Target, a thioredoxin from Chloroflexota: MDNHANLFHVSDKDFKTKVLDSAEPVIVDFWATWCGPCRAIAPVYEKLSDKFQGKMGFAKMDVDQNLRTPGDYGIQAIPTIIVFKDGKEVHRMVGPHPARLEAEIEKVLATA

Starting design, an antibody Fv: VH: QVQLVQSGAEVKKPGASVKVSCKGSGYTFTDYYMHWVRQAPGQRLEWIGEINPKNGLAKYNQKFKGRVTLTVDISASTAYMELSSLRSEDTAVYYCARLVRSWYYMYLDIWGQGTLVTVSS VL: DVVMTQSPLSLPVTPGEPASISCRSSQSFGEHIAKSLLNWYLQKPGQSPQLLIYGVSNRASGVPDRFSGSGSGTDFTLKISRVEAEDVGVYYCMQLLILSVTFGQGTKVEIK

The predicted pose of the binder on its target:
């Protein structure tokens, strides 16, 4: 987190301004500290945040600290990764394999 | 010896409220979420909600439409479930249960003895 | 909403014979996390539910090795290799999600 300028935390309080109101697409990783599969995705997510800087923002939301937004978007399992564009959900991945994450992101960006 | 001990049986009239307590002992209360589950006579187990005792944040089964409130008293190592606007179909045994979370697994390991709530006119 | 469907709902058995209980989830949550969410409970007559199997296939402490669990995706199975008199009761599968906990209808195992 500290060494990745395009990787940022979001909360229920700032989700609208940092994600929904963003001029560029924002991908959001809904996670928790106890979640092993979430930790397995984190290194790839961090590398991709650097790769797509200027094209897509990379947010993370801790579902133990934030209840409203995960509830609003029906987050039933973690990790769940959602891409937002123009204030709308445009893609959702539940429990994605780390190796497939880049390809899914490129697909979403190509359909703009 | 990890234990969850619940308050005793209650008889209520429709429209009243009930508050069931669940006291945890033998473990660090704030390390585990507390869940509430009920079972009407002859029916399946039905989830009511969960509460994080560290921050007091609770999630609820939408079926209850804001009729349920979960709280904790950390100093007493006690969780509470309050159900308002009681109906006859709320007659059930109410259980508390402790959530274990490891890196890969989540499960309810220890259950309270149950509290029978009877709603009758 | 996720629905857990058990079959059979009633399972009369002869002591010493095997028993098998099926549980099907209405949704799949990706292969990497699906197994971590599925648990089995036994409620003996007049008792609170007790954990039998967590994470699809892991026996809880004190549970005899005649109990085993398996499955993946949306289909899960609990097997009792040789039913004993103390195994009577109602068996529930349960899926623990971030927003909800869902139980199957229960399978009543009884001696015929």
């Amino acid at each position: 987190m500290d060494n990745h300028a395009n990787l940022f935390h979001v909360s229920d309080k700032d989700f609208k301004t940092k994600v929904l109101d963003s001029a560029e697409p924002v991908i959001v990783d809904f996670w928790a500290t106890w979640c092993g599969p979430c930790r397995a995705i984190a290194p790839v997510y961090e590398k991709l945040s650097d790769k797509f800087q200027g094209k897509m923002g990379f947010a993370k939301m801790d579902v133990d600290q934030n209840l409203r937004t995960p509830g609003d978007y029906g987050i039933q399992a973690i990790p769940t990764i959602i891409v937002f564009k123009d204030g709308k959900e445009v893609h959702r991945m539940v429990g994605p394999h780390p190796a497939r994450l880049e390809a899914e992101i490129e697909k979403v960006l190509a359909t703009a | 010896q990890v234990q969850l001990v619940q308050s005793g049986a209650e008889v209520k009239k429709p429209g009243a409220s009930v508050k069931v307590s669940c006291k945890g002992s033998g473990y660090t209360f704030t390390d585990y979420y507390m869940h509430w589950v009920r079972q009407a006579p002859g029916q399946r187990l039905e989830w009511i909600g969960e509460i994080n005792p560290k921050n007091g944040l609770a999630k609820y089964n939408q079926k209850f439409k804001g009729r349920v409130t979960l709280t904790v008293d950390i100093s007493a190592s006690t969780a509470y479930m309050e159900l308002s606007s009681l109906r006859s179909e709320d007659t059930a045994v109410y259980y508390c249960a402790r959530l274990v979370r490891s890196w890969y697994y989540m499960y309810l390991d220890i259950w309270g003895q149950g509290t029978l709530v009877t709603v009758s006119s | 909403d996720v629905v857990m469907t058990q079959s059979p709902l009633s399972l009369p058995v002869t002591p010493g014979e095997p028993a098998s209980i099926s549980c099907r989830s209405s949704q799949s949550f990706g292969e990497h996390i699906a197994k971590s969410l599925l648990n089995w409970y036994l409620q003996k007559p007049g008792q609170s539910p007790q954990l039998l199997i967590y994470g699809v296939s892991n026996r809880a402490s004190g549970v005899p090795d005649r109990f085993s669990g398996s499955g993946s995706g949306t289909d899960f199975t609990l097997k009792i290799s040789r039913v004993e008199a103390e195994d009577v009761g109602v068996y529930y599968c349960m899926q623990l999600l971030i927003l909800s906990v869902t139980f199957g209808q229960g399978t009543k195992v009884e001696i015929k």

The site spans the target's W34, G36, P37 and R39, the loop and helix from V63 to G71, the I75 to I78 loop, and the stretch from V94 to H97. Target residues carry no prefix, while H: and L: mark the antibody's heavy and light chains, each numbered sequentially. All structures and outcomes here are computed rather than measured, so read any effect on binding as a prediction. Each variant is built on and compared with the reference, the best design so far, initially the starting design.

## Variant 1

What happens with H:R101Y, in CDR-H3?

Result: The variant ranks worse. H:R101 lies against W34 and forms a salt bridge with D64, whereas the tyrosine version cannot be placed reliably on the target. A neutral ring cannot replace the charge pairing, which probably contributes to the loss.

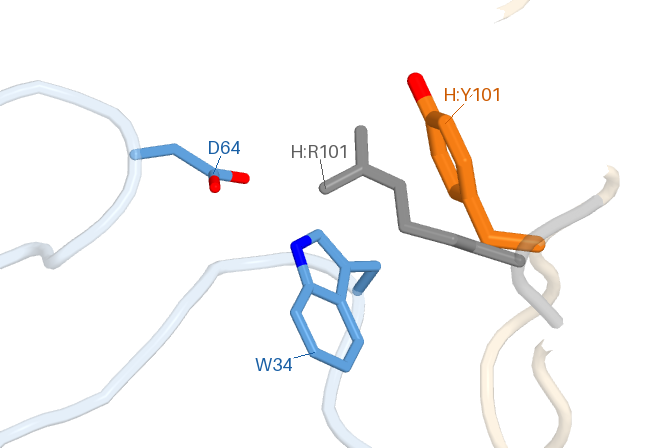
H:R101Y beside W34 and D64, with the old side chain gray, the new one orange and target residues blue. These views use one predicted model apiece and draw its polar contacts as dashes; a bond that most other predictions lack is treated as absent in the text.

## Variant 2

How does H:N55F, in CDR-H2, compare?

Result: It ranks about the same, and the reference stays. The asparagine's hydrogen bond to the D64 backbone gives way to phenylalanine packing against Q65, and L:I33 picks up V94. The added packing may offset the lost bond.

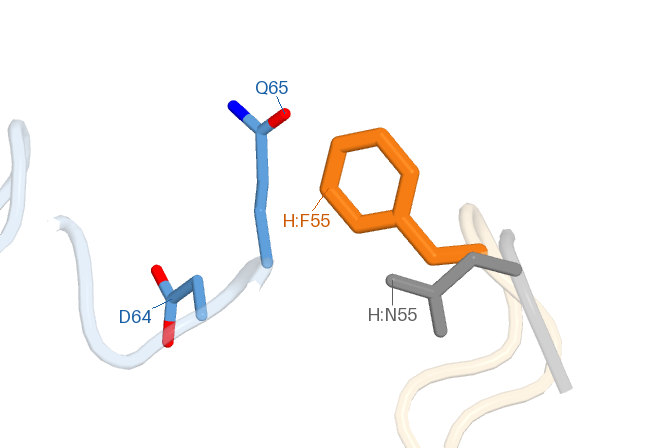
H:N55F with D64 and Q65.

## Variant 3

What does L:I98L do in CDR-L3?

Result: It ranks far better and becomes the reference. Both isomers touch Q76 and A77 and share a backbone hydrogen bond with Q76, but leucine exchanges W34 and I78 for I75. Nearby, L:I33 gains A77 and L:F29 loses V94. Moving the branch one carbon away from the backbone plausibly improves the fit to this target loop, though the contacts alone do not explain so large a gain.

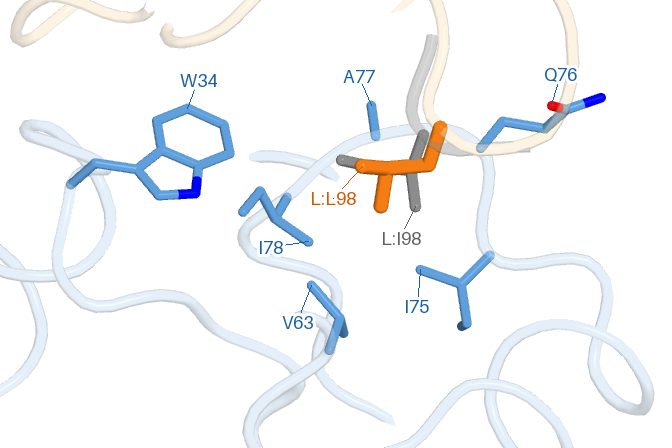
L:I98L among W34, V63 and I75 to I78.

## Variant 4

Where does H:W103Y + L:L98E, changing both CDR3 loops, rank?

Result: Far worse than the reference, and no dependable pose emerges. In the reference, H:W103 rests on G36 and R39 and bonds backbone to backbone with G36, while L:L98 lies along I75, Q76 and A77. Putting a charge in leucine's place is a plausible cause, but this pair cannot separate the two effects.

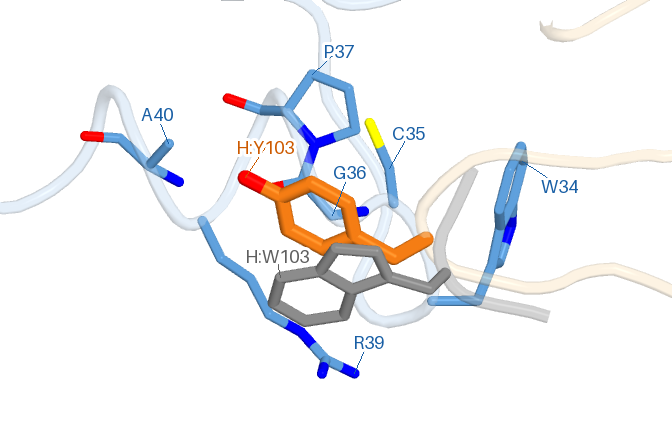
H:W103Y near G36 and R39, with the variant laid onto the earlier design's pose.

## Variant 5

What follows from L:I33V + L:L97T, in CDR-L1 and CDR-L3?

Result: The ranking is essentially unchanged, and neither substitution is kept. L:V33 retains A77 and V94 and adds I78. L:T97 touches Q76 as the leucine did, and L:Q27 gains a hydrogen bond to Q76. The smaller side chains seem able to do much the same work.

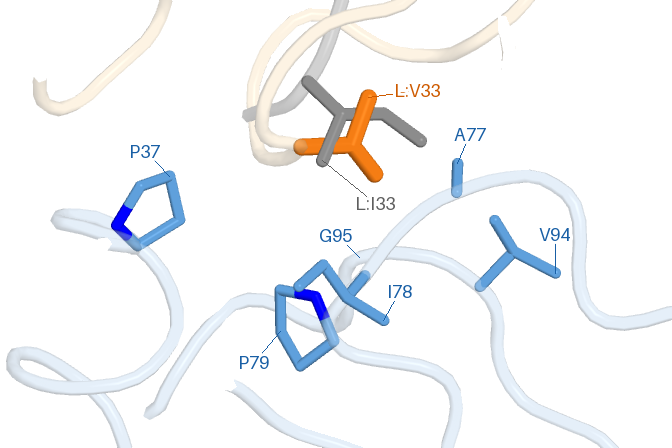
L:I33V near A77, I78 and V94.

## Variant 6

How does H:R101W + L:H32Q, in CDR-H3 and CDR-L1, fare?

Result: This pair ranks far worse. It removes the arginine that engages W34 and D64, along with a histidine lying against G95 and H97. The new complex is too uncertain to assign contacts. Tryptophan, like tyrosine, cannot form the salt bridge, although the glutamine may share the blame.

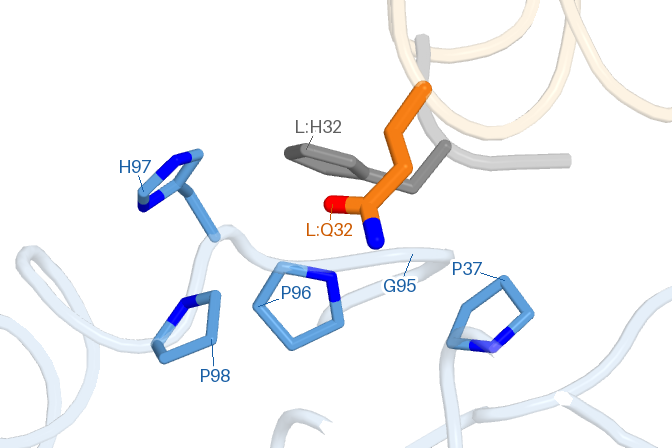
L:H32Q near P37, G95 and H97.

## Variant 7

What is the effect of L:I33Y, in CDR-L1?

Result: The design ranks worse. Isoleucine contacts A77 and V94, but tyrosine meets P37, P79 and G95 instead. Since valine kept the original contacts in variant 5, the ring may be too bulky for the space that the aliphatic residues occupy.

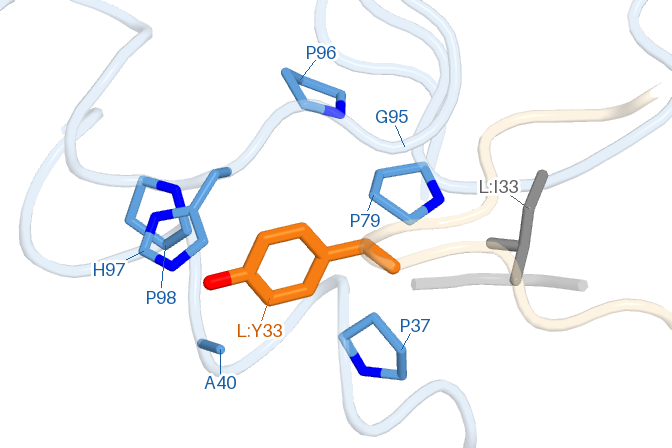
L:I33Y near P37, P79 and G95, with the old binder laid onto the new pose.

## Variant 8

How does L:F29N + L:L98V, in CDR-L1 and CDR-L3, compare?

Result: It ranks far worse. L:F29 leans on Q76, while asparagine finds no lasting partner. L:V98 keeps the Q76 backbone bond but trades I75 for I78. Elsewhere, L:L99 gains G71 and H:N55 loses its bond to the D64 backbone. Valine branches next to the backbone, as the original isoleucine does, and likewise misses I75. That suggests a shape preference, but losing the phenylalanine could also matter.

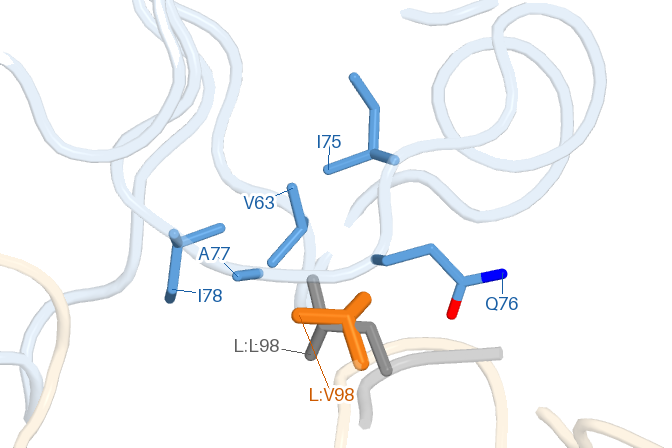
L:L98V with V63 and I75 to I78.

## Variant 9

What happens when CDR-H3 carries H:R101A + H:Y104I?

Result: The variant ranks far worse, with no trustworthy placement on the target. Alanine is too short to cover W34 as arginine does and has no charge to offer D64. The second substitution removes a ring that lies on G36 and P37. Their separate costs are unknown, but replacing H:R101 again coincides with an uncertain complex.

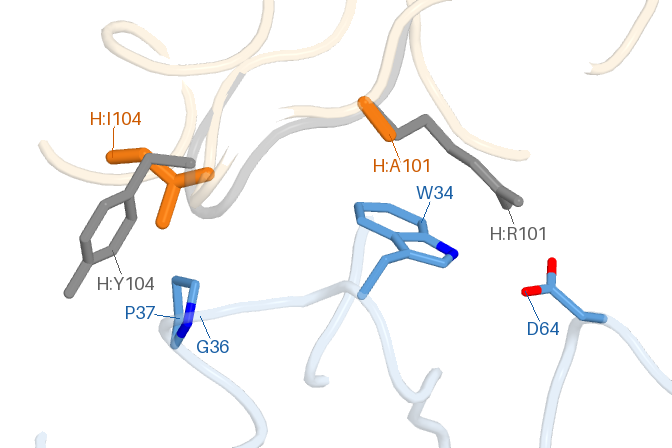
H:R101A + H:Y104I with W34, G36, P37 and D64, the variant laid onto the earlier design's pose.

## Variant 10

Where does H:W103D + L:L99F, in the two CDR3 loops, rank?

Result: It ranks better, and both substitutions enter the reference. H:D103 preserves the packing and backbone bond at G36 and forms a salt bridge with R39, which tryptophan only rested against. L:F99 contacts the helical residues L67, P70 and G71, where leucine lay on G74, I75 and Q76. Meanwhile, L:H32 loses H97 and L:L98 loses A77. The gain could come from the charge pair, the ring against the helix, or both.

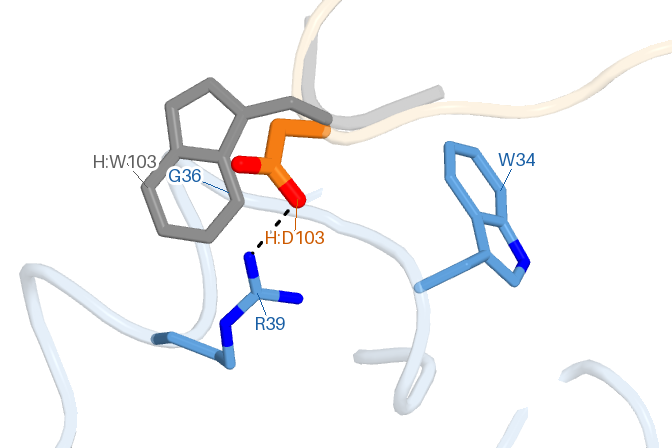
H:W103D with W34, G36 and R39.

## Variant 11

What does L:L98E do by itself?

Result: It ranks far worse. Glutamate keeps the V63 contact and Q76 backbone bond, but gives up packing with I75 and Q76 and brings its negative charge close to D64. L:F99 also loses G71. New contacts from L:H32 to H97 and from L:A34 to W34 and the I78 backbone do not compensate. Repulsion and lost hydrophobic packing are likely causes, and may also apply to variant 4.

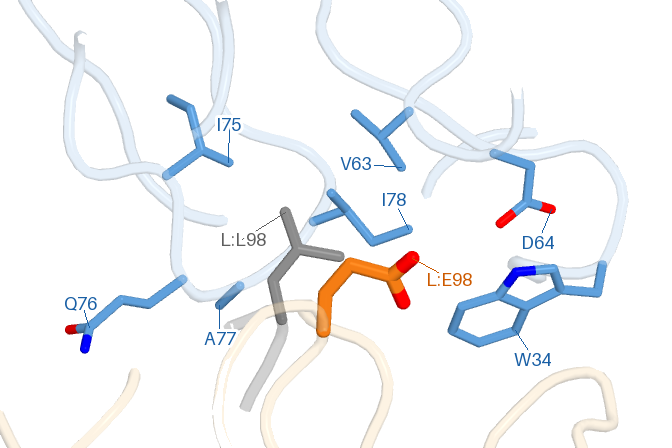
L:L98E near V63, D64, I75 and Q76.

## Variant 12

How does L:G30P + L:H32Y, within CDR-L1, fare?

Result: The pair ranks better and is carried forward. Glycine has no consistent target contact, whereas L:P30 meets V94. L:Y32 keeps the histidine's contact with P37, adds packing against G95 and hydrogen bonds to the G95 backbone. In addition, L:Q27 bonds to Q76 and L:F29 reaches A77. Proline may stiffen the loop while tyrosine extends its reach, but neither is tested alone.

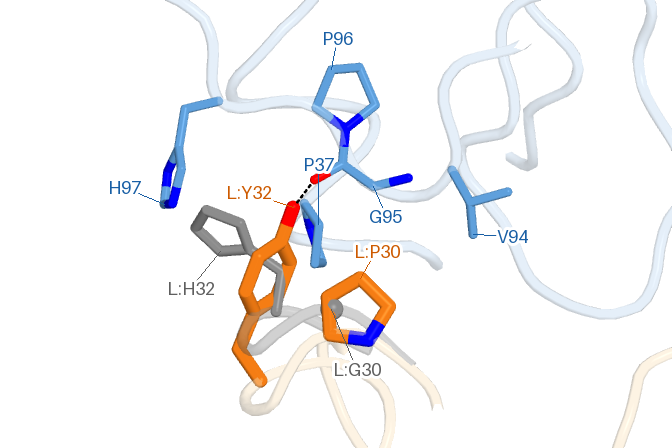
L:G30P + L:H32Y with P37, V94 and G95.

## Variant 13

What follows from H:N52Y, in CDR-H2?

Result: This design ranks worse. Asparagine only grazes D64, and tyrosine makes similarly faint contact with D64 and Q65. These contacts do not explain the decline.

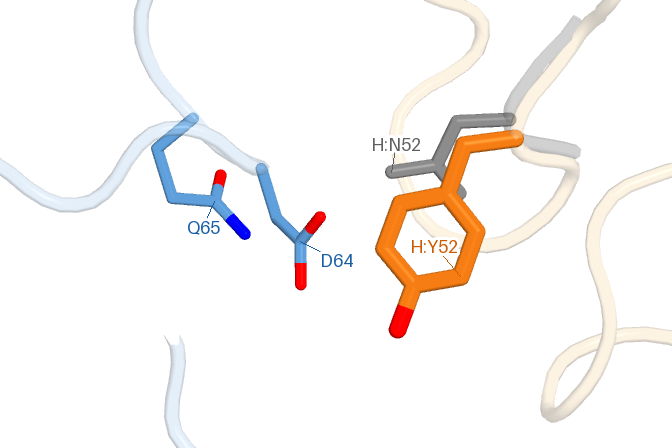
H:N52Y beside D64 and Q65.

## Variant 14

How does H:R101I + L:F99M, in the CDR3 loops, compare?

Result: It ranks far worse, and its position on the target is unresolved. Isoleucine cannot pair with D64 as arginine does, and methionine replaces the ring covering L67, P70 and G71. The outcome matches the other losses of H:R101, though the methionine may add to it.

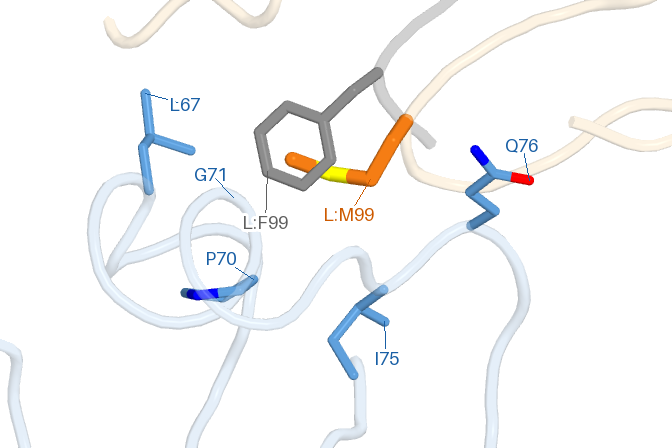
L:F99M near L67, P70 and G71.

## Variant 15

What is the effect of L:F29G, in CDR-L1?

Result: The variant ranks worse. Phenylalanine covers Q76 and A77, while glycine holds no stable contact. The hydrogen bond from L:Q27 to Q76 disappears too, as does the contact between H:Y104 and G36. The ring probably both supplies packing and helps position its loop, which glycine would make more flexible.

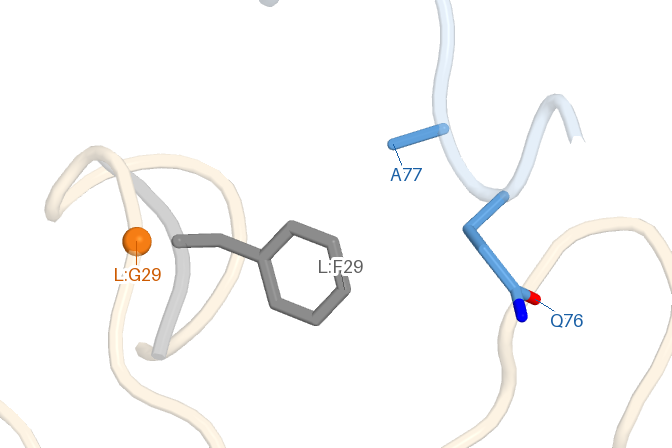
L:F29G with Q76 and A77.

## Variant 16

What does H:Y104R do in CDR-H3?

Result: It ranks roughly level with the reference, which keeps its tyrosine. Arginine holds on to P37 but not G36, and L:I33 gains V94. The arginine's long hydrocarbon stem may stand in for the ring against the proline.

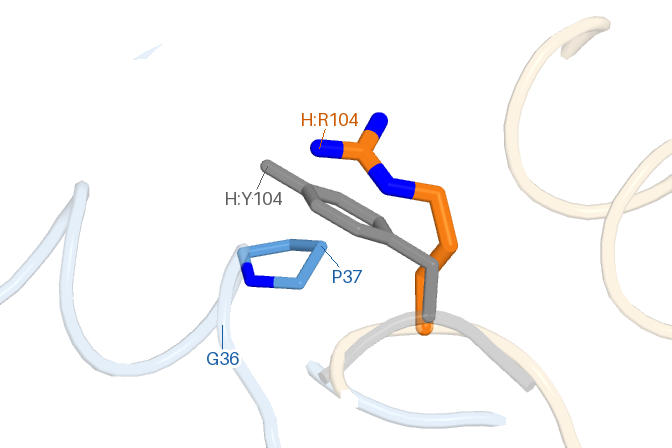
H:Y104R with G36 and P37.

## Variant 17

Where does H:K59L + L:F99M, in CDR-H2 and CDR-L3, rank?

Result: Worse than the reference. H:L59 touches L67 just as lysine does, but L:M99 retains only P70, losing L67 and G71. H:N55 also loses a hydrogen bond to Q65. Reduced coverage of the helix is a reasonable explanation, although an effect of removing the lysine cannot be excluded.

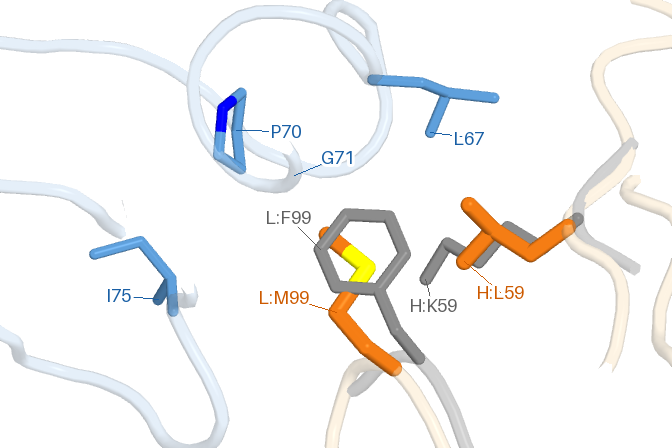
H:K59L + L:F99M with L67, P70 and G71.

## What the predictions favor

The best design is variant 12, which carries H:W103D + L:G30P + L:H32Y + L:I98L + L:L99F. It ranks far better than the starting design, and its interface is modelled with confidence.

Final design: VH: QVQLVQSGAEVKKPGASVKVSCKGSGYTFTDYYMHWVRQAPGQRLEWIGEINPKNGLAKYNQKFKGRVTLTVDISASTAYMELSSLRSEDTAVYYCARLVRSDYYMYLDIWGQGTLVTVSS VL: DVVMTQSPLSLPVTPGEPASISCRSSQSFPEYIAKSLLNWYLQKPGQSPQLLIYGVSNRASGVPDRFSGSGSGTDFTLKISRVEAEDVGVYYCMQLLLFSVTFGQGTKVEIK

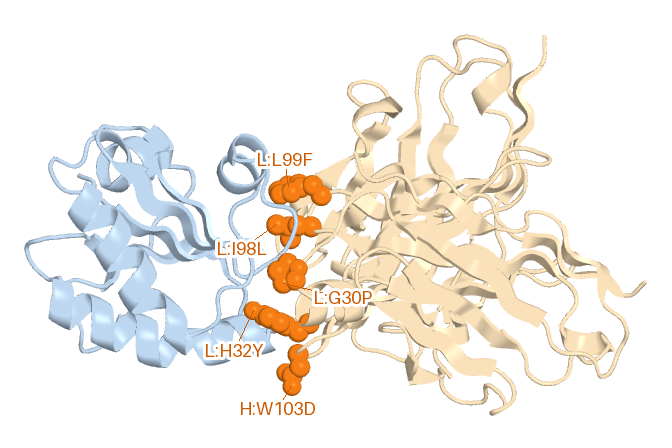
The whole final complex, with the target pale blue, the binder pale orange and side chains that differ from the start as orange spheres.

The clearest preferences are at H:R101 and L:L98. The predictions favor an arginine that lies against W34 while pairing with D64, a residue also held by hydrogen bonds from H:Y33 and H:N55. Every variant lacking that arginine loses its reliable pose. At L:L98, they favor leucine's nonpolar shape against V63, I75 and Q76, with a backbone bond to Q76. A single substitution also supports keeping the L:F29 ring over Q76 and A77.

Around these positions, the favored design offers acidic H:D103 to R39, aromatic L:F99 to the helix at L67, P70 and G71, compact L:P30 to V94, and the hydrogen-bonding ring of L:Y32 to G95. These arrive in pairs, so their individual shares remain uncertain. H:N55 and H:Y104 appear more permissive, each tolerating a quite different side chain.

For predicted binding, avoid a neutral replacement for H:R101, a negative charge or a branch next to the backbone in place of L:L98, removal of the L:F29 ring, and a bulky tyrosine in place of L:I33 or H:N52.